# Designing a minibinder for a DNA methyltransferase

How can a small helical protein grip a surface made mostly of loops, where oily side chains, charged groups and polar backbone lie close together? That is the problem posed by this site on a DNA methyltransferase from Alphaproteobacteria.

Target sequence, possibly a single domain of the enzyme: MKIAYADPPYIGCAHLYRDRPDYAGEVDHAALIERLERDYDGWILHAAATPRSFAVLAPLIEPTGARWMAWVKGFAAFKRNVPVAFAWEPVIVKAARKPVVSKRLVLRDWIQESIALRRGLTGAKPEAVCHWCFEMVAARPEDTLDDLFSGTGAVTAAWHSWRRKFTLPDDPLPDLAPLDSARRGRSRSRNPS

Starting binder, 82 residues long: QKFDEENFGMTAEELFILFMEQMILAGLDDLPEEELREEFEDFVRNLAREAGFSDEEVDIEFIMREFVRALRKEREEQRKRQ

Here is the predicted structure of the unmutated complex.
């Protein structure tokens, strides 16, 4: 199946990114959603949790049958002028196929994960958020992923790391060595829950 | 200095974008420069503490100088488009 990952600038914020090589101004969300529905079997769309964002997106999303999910961020640094922090964002998901329900795992339409604070690249989605998105879209390792607003390439990198979880030995390949080098160490995962 | 990529893993530009994104979403990006400076300083202090830095390890004067430069540049760009 063909999957799109769309992480455009938040509505009203595109100009902050004008010095980036892929800058194209404010996104036409109607055109974007039409492209997602036309060209992809499943897709993921990030947005801001603001009234303006919902007003623009809600009428466009409703006819698609996509679901509004949530990324709950652990970070809230503002106190003086923003007494109630913007600490979550909607993640809109059109599943590529029906999700497989495990008797041991109940899929949730939300994830709690901190923003990426130690990256040289602003706006990068944390790997755990990307992996959760791939599960919510019902991706499989044989699917293709188009990262439509790639920026840092963090989503594509997360896609490759996510796909490695499904590698089965059919011969002695080097990808087993990278999995062993990962050690499953707790130090790289800051989501203890 | 303490604010550089080795201390936070973020540049002054990245901090500006991260902060201004939140202020735009709150509808507060047009606050007076002094109020944005005060809010940004609190933001940086909170980030630094969460990352395990003491207040003394943060070159707040450098960071605030770079923020003011970026803010004035951004407001000049916005005036050109109006």
């Amino acid at each position: 199946m063909k999957i799109a990952y769309a992480d455009p600038p938040y509505i009203g914020c595109a100009h902050l990114y004008r010095d980036r090589p892929d800058y194209a101004g404010e996104v036409d969300h109607a055109a974007l959603i039409e492209r997602l529905e036309r060209d992809y079997d499943g897709w993921i769309l990030h947005a801001a949790a603001t009234p303006r964002s919902f007003a623009v997106l809600a009428p466009l999303i409703e006819p698609t049958g996509a679901r509004w999910m949530a990324w709950v961020k652990g970070f809230a640094a503002f106190k003086r002028n923003v007494p109630v922090a913007f600490a979550w964002e909607p993640v809109i998901v059109k599943a590529a196929r029906k999700p497989v329900v495990s008797k041991r795992l109940v899929l949730r339409d939300w994830i709690q994960e901190s923003i990426a604070l130690r990256r040289g690249l602003t706006g990068a989605k944390p790997e755990a958020v990307c992996h959760w998105c791939f599960e919510m879209v019902a991706a499989r390792p044989e699917d293709t992923l188009d990262d439509l607003f790639s920026g840092t390439g963090a989503v594509t990198a997360a896609w490759h790391s996510w796909r490695r979880k499904f590698t089965l030995p059919d011969d002695p390949l080097p990808d087993l060595a990278p999995l062993d080098s990962a050690r499953r160490g707790r130090s790289r995962s800051r989501n203890p829950s | 200095q303490k604010f550089d990529e080795e201390n936070f893993g973020m540049t002054a530009e990245e901090l500006f974008i991260l902060f201004m994104e939140q202020m735009i979403l709150a509808g507060l990006d047009d606050l007076p420069e002094e109020e944005l400076r005060e809010e940004f300083e609190d933001f940086v202090r909170n980030l630094a503490r969460e990352a395990g830095f003491s207040d003394e390890e943060v070159d707040i004067e450098f960071i605030m100088r770079e923020f003011v430069r970026a803010l004035r540049k951004e407001r000049e760009e916005q005036r050109k488009r109006q």

Binding has not been measured, so all structures and outcomes here are computed predictions. Each variant is built on the baseline, the best design so far, and compared with it. Target residues are labelled as such; all others belong to the binder.

## 1. I24V

Q: What does I24V, a shorter branched side chain in helix 1, do?

A: Predicted affinity stays about the same. I24 rests against target C13 and L16, while valine keeps only the cysteine contact. E74 also loses its hydrogen bond to target H15. These losses appear tolerable, but the baseline keeps I24.

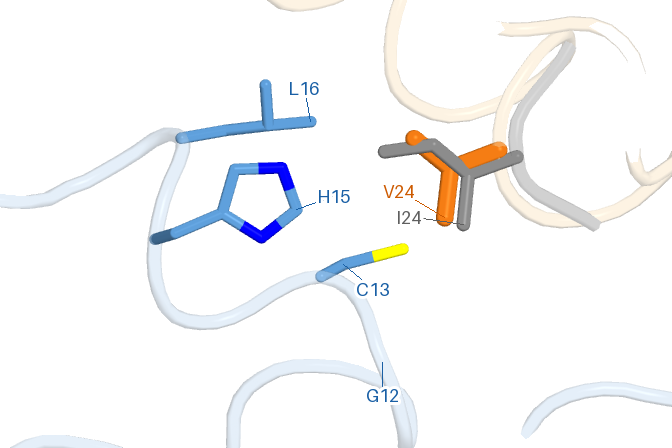
I24V near target C13 and L16, with the old side chain gray, the new one orange and target residues blue. Here and below, any dashes link polar atoms that lie close in one sampled model; the description keeps to bonds found in a majority of the models.

## 2. Q78E

Q: How does Q78E, adding negative charge to helix 3, fare?

A: It comes out about level in the prediction and is set aside. Both side chains merely graze target H15, so the charge probably has little to act on.

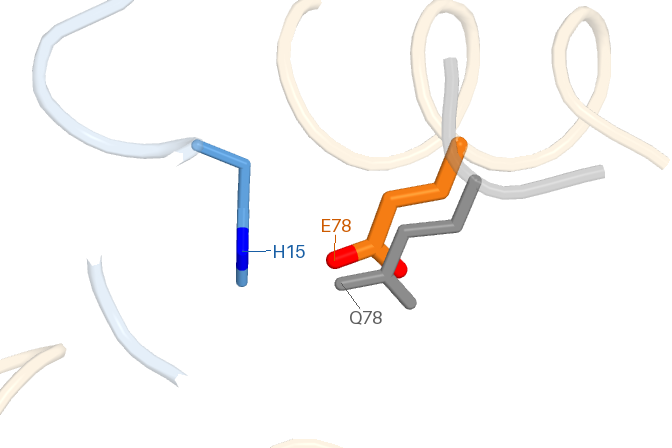
Q78E beside target H15.

## 3. F8M+E39D+Q78E

Q: What follows from F8M+E39D+Q78E, spanning a loop and helices 2 and 3?

A: The prediction hardly moves, and the baseline stands. The shorter D39 keeps a hydrogen bond to target N81 but loses the bond to its backbone and the packing against target R80. Positions 8 and 78 remain marginal. Meanwhile, F19 and Q22 shift from target F78 to target K79, and M23 shifts to target V82.

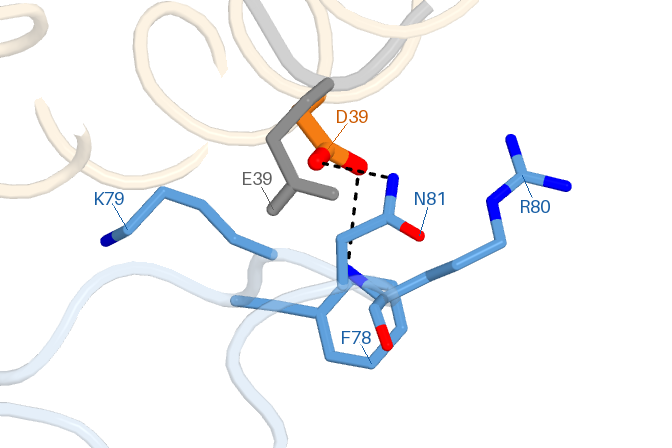
E39D with target residues F78 through N81.

## 4. E14D+Q22E+E39D

Q: Where does E14D+Q22E+E39D, in helices 1 and 2, land?

A: It comes out ahead in the prediction and becomes the baseline. Whereas Q22 lies against target F78, E22 forms a salt bridge with target K79, touches target F86 and hydrogen bonds to that residue's backbone. D14 adds a hydrogen bond to target T122, and D39 adds one to the backbone of target R80.

No substitution can take sole credit. E39D and the shifts of F19 and M23 also occur in variant 3 without benefit, which suggests that E22, D14 or the combination matters.

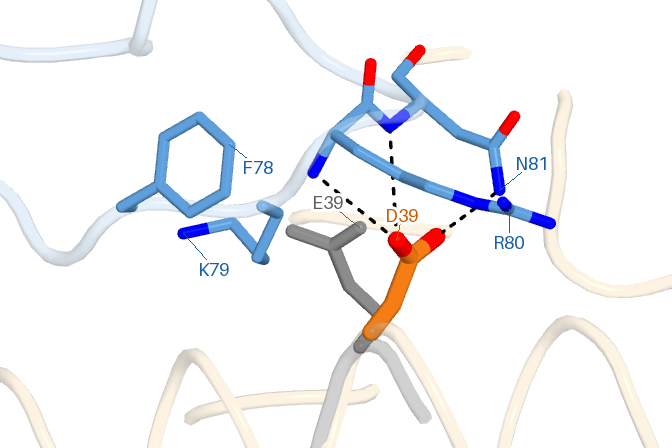
E39D alongside target K79, R80 and N81.

## 5. N46S

Q: What is the effect of N46S, a smaller polar residue in helix 2?

A: Predicted affinity rises, and S46 joins the baseline. Like asparagine, serine sits against target A77 and F78, but it also hydrogen bonds to the backbone of target F78. Nearby, D42 gains a bond to the backbone of target R80, and E38 meets that arginine. Farther away, F8 settles against target L117. The smaller side chain plausibly lets helix 2 fit the target loop more closely.

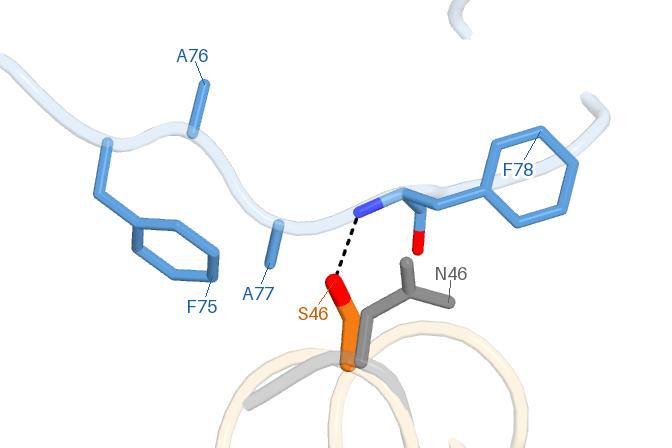
N46S with target residues F75 through F78.

## 6. E13S

Q: What happens when E13S removes a charge from helix 1?

A: Predicted affinity holds roughly steady, so E13 stays. Glutamate only brushes target R20, and serine finds no lasting partner, consistent with a peripheral position.

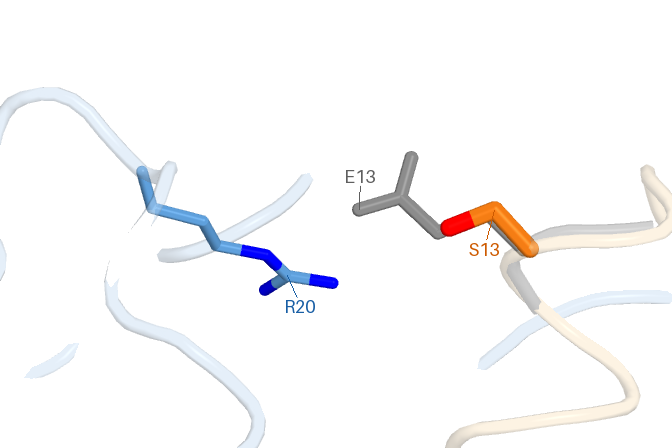
E13S near target R20.

## 7. D42Q+F43D+R81D

Q: How does D42Q+F43D+R81D, redistributing charge on helices 2 and 3, compare?

A: It comes out behind in the prediction and is dropped. Q42 gives up the salt bridge to target R80. D43 gains one with target K79 but loses phenylalanine's packing against target A77 and its backbone hydrogen bond with target F78. D81 replaces a like-charge encounter with a salt bridge to target R18, while E22 loses its bond to target F86.

New charge pairs apparently cannot repay the disrupted fit, though the blame cannot be assigned to one substitution.

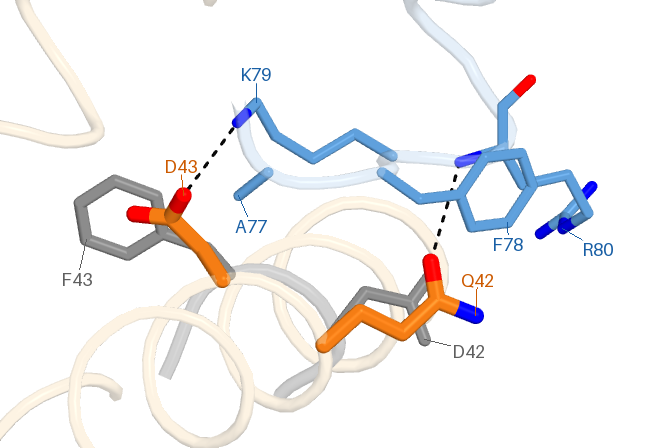
F43D and D42Q with target residues A77 through R80.

## 8. L18E+E74Y+E77Q

Q: What does L18E+E74Y+E77Q, in helices 1 and 3, do?

A: The prediction is a near tie, leaving the baseline in place. Y74 trades a salt bridge with target R18 for packing against target H15 and L16, and still hydrogen bonds to the histidine. Gain and loss may cancel. Q77 stays against target R18, and position 18 has no stable contact either way.

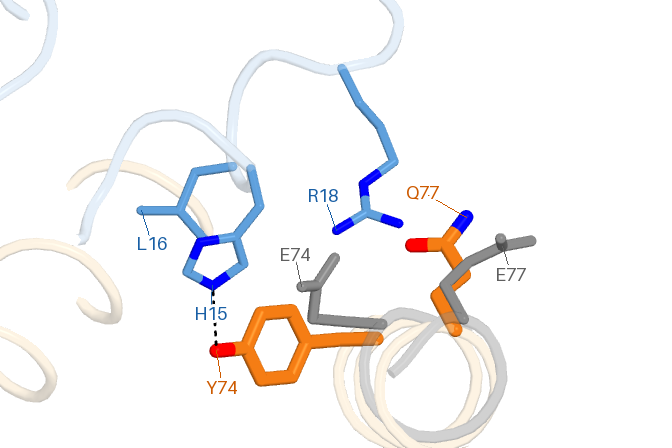
E74Y and E77Q near target H15, L16 and R18.

## 9. F8L

Q: How does F8L, removing an aromatic ring from a binder loop, fare?

A: There is little change in predicted affinity, and F8 remains. Phenylalanine leans on target L117, whereas leucine scarcely reaches it, suggesting that this contact contributes little.

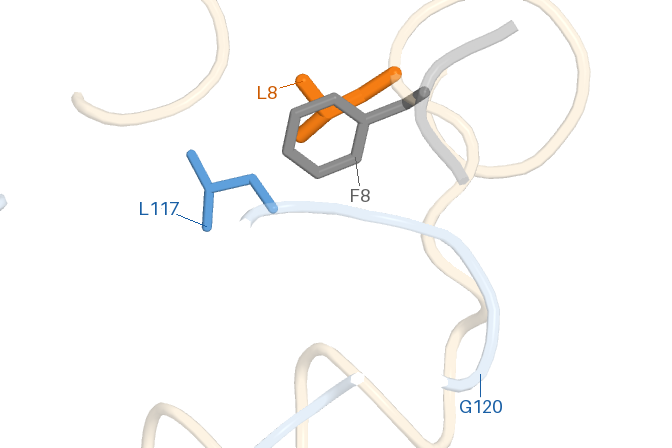
F8L beside target L117 and G120.

## 10. F8M+L18E+E77Q

Q: What comes of regrouping earlier substitutions as F8M+L18E+E77Q?

A: This variant runs about even in the prediction and is not adopted. M8 preserves the nonpolar contact with target L117, and E18 just skims target G123. Q77 adds a hydrogen bond to target R18, without evident benefit for the combination.

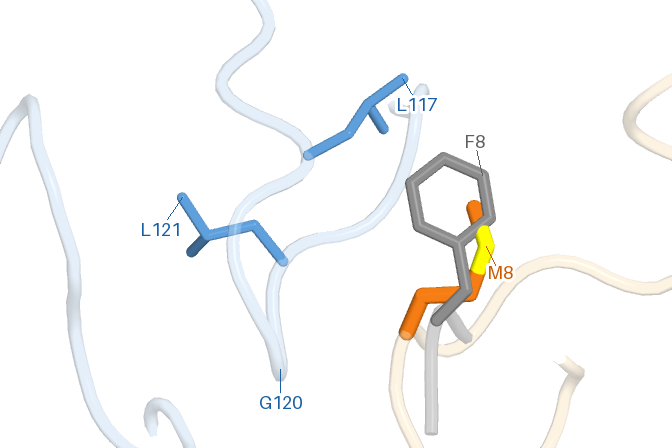
F8M with target L117, G120 and L121.

## 11. F43W

Q: What happens when F43W enlarges an aromatic ring in helix 2?

A: Predicted affinity falls, so F43 stays. Tryptophan retains the contacts with target A77, F78 and K79, but its neighbours lose some: D39 leaves target K79, and D42 no longer bonds to the backbone of target R80. The extra bulk may disturb how the helix lies along the loop.

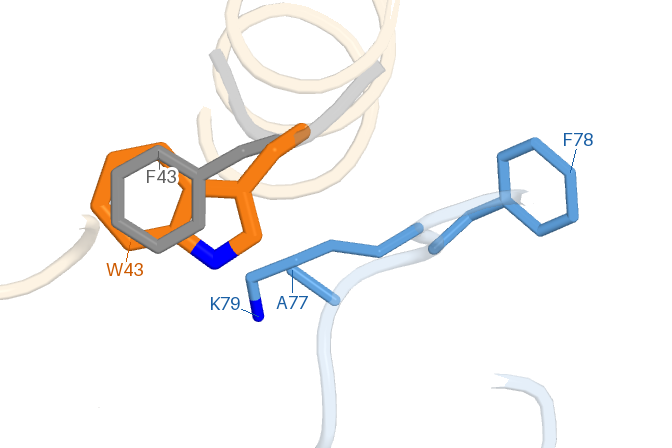
F43W beside target A77, F78 and K79.

## 12. L25F

Q: Where does L25F, introducing a ring into helix 1, land?

A: It roughly matches the baseline in the prediction, and L25 is retained. Both residues nestle among target Y10, A48, T50 and F86. Phenylalanine also reaches target C13, while E21 loses touch with target L16. This patch seems to accept a larger hydrophobic group without rewarding it.

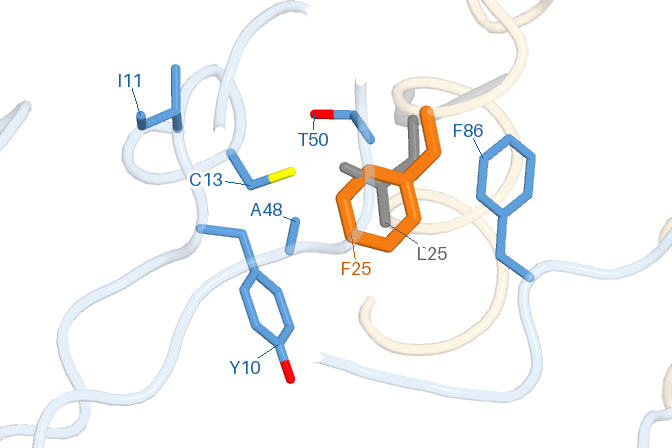
L25F among target Y10, C13, A48, T50 and F86.

## 13. Q1S

Q: What does Q1S do at the binder's amino terminus?

A: Predicted affinity is essentially unchanged, as is the baseline. Neither residue engages the target steadily. Elsewhere, D14 gains a salt bridge with target R20, and F8 parts from target L117.

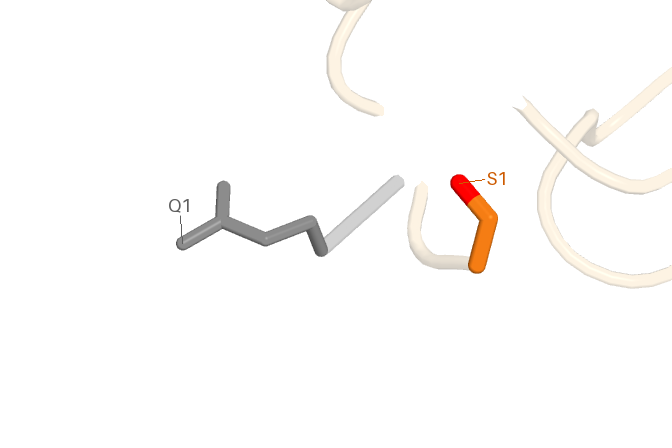
Q1S, with the old binder laid onto the new pose and no target residue close enough to draw.

## 14. G52Y

Q: How does G52Y, in the loop after helix 2, compare?

A: The prediction puts it behind, and G52 is kept. Neither residue has a persistent target contact, so direct contacts do not explain the result. Glycine may allow a loop shape that tyrosine adopts less readily.

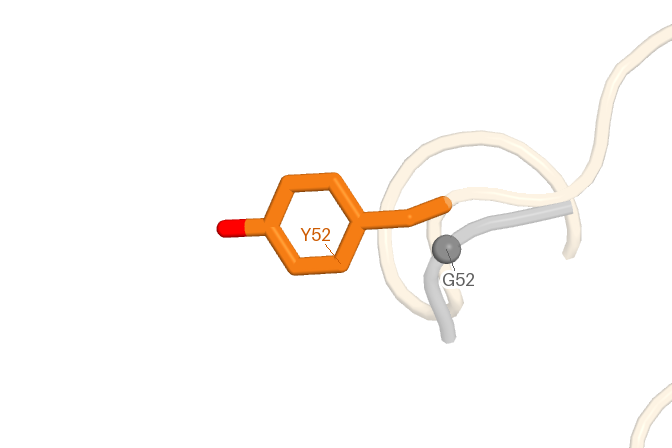
G52Y, with no target residue near enough to be shown.

## 15. F19V

Q: What follows from F19V, a smaller hydrophobic residue in helix 1?

A: Predicted affinity falls sharply, and the substitution is discarded. F19 lies against target K79, which valine hardly reaches. E22 also loses both its packing and its hydrogen bond with target F86. A broad ring suits lysine's long hydrocarbon stem, and here it may also support the arrangement around E22.

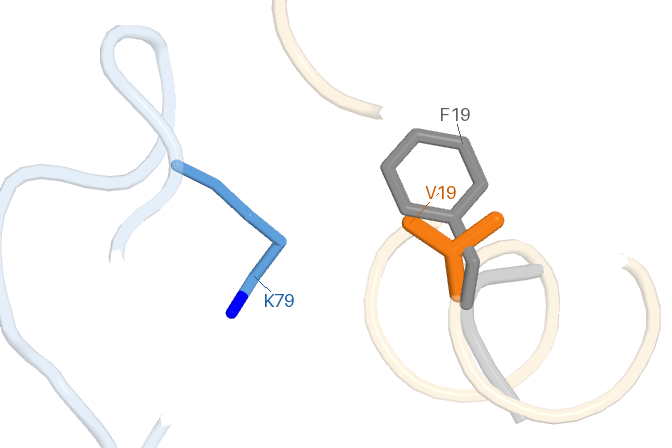
F19V beside target K79.

## The resulting design

Variant 5 is the overall best. It carries E14D+Q22E+E39D+N46S and comes out far ahead of the start in the prediction, with a confidently modelled interface.

Final sequence: QKFDEENFGMTAEDLFILFMEEMILAGLDDLPEEELREDFEDFVRSLAREAGFSDEEVDIEFIMREFVRALRKEREEQRKRQ

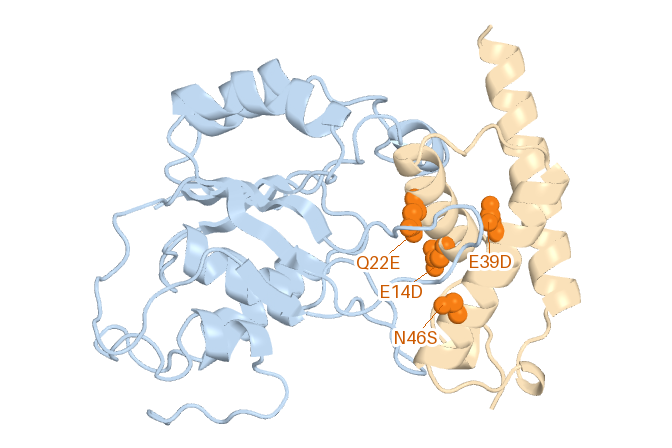
The final complex, with the target pale blue, the binder pale orange and the side chains changed by E14D+Q22E+E39D+N46S as orange spheres.

## What this target wants

The predictions favor a close fit along the target loop from A77 to N81. On helix 1, that means an aromatic F19 and an acidic E22 at target K79, with E22 also bonding to the backbone of target F86. On helix 2, it means short acids at 39 and 42, phenylalanine at 43 and a small polar residue at 46, all making hydrogen bonds to target backbone.

Hydrophobic I17, M20, I24 and L25 cover the patch around target Y10, C13 and L16, with some size tolerance at 24 and 25. The substitutions tried at 1, 8, 13, 18, 74, 77 and 78 make little predicted difference.

The predictions disfavor shrinking F19 to valine most strongly. They also argue against enlarging F43 to tryptophan, replacing G52 with tyrosine, and exchanging the fit around D42 and F43 for extra salt bridges.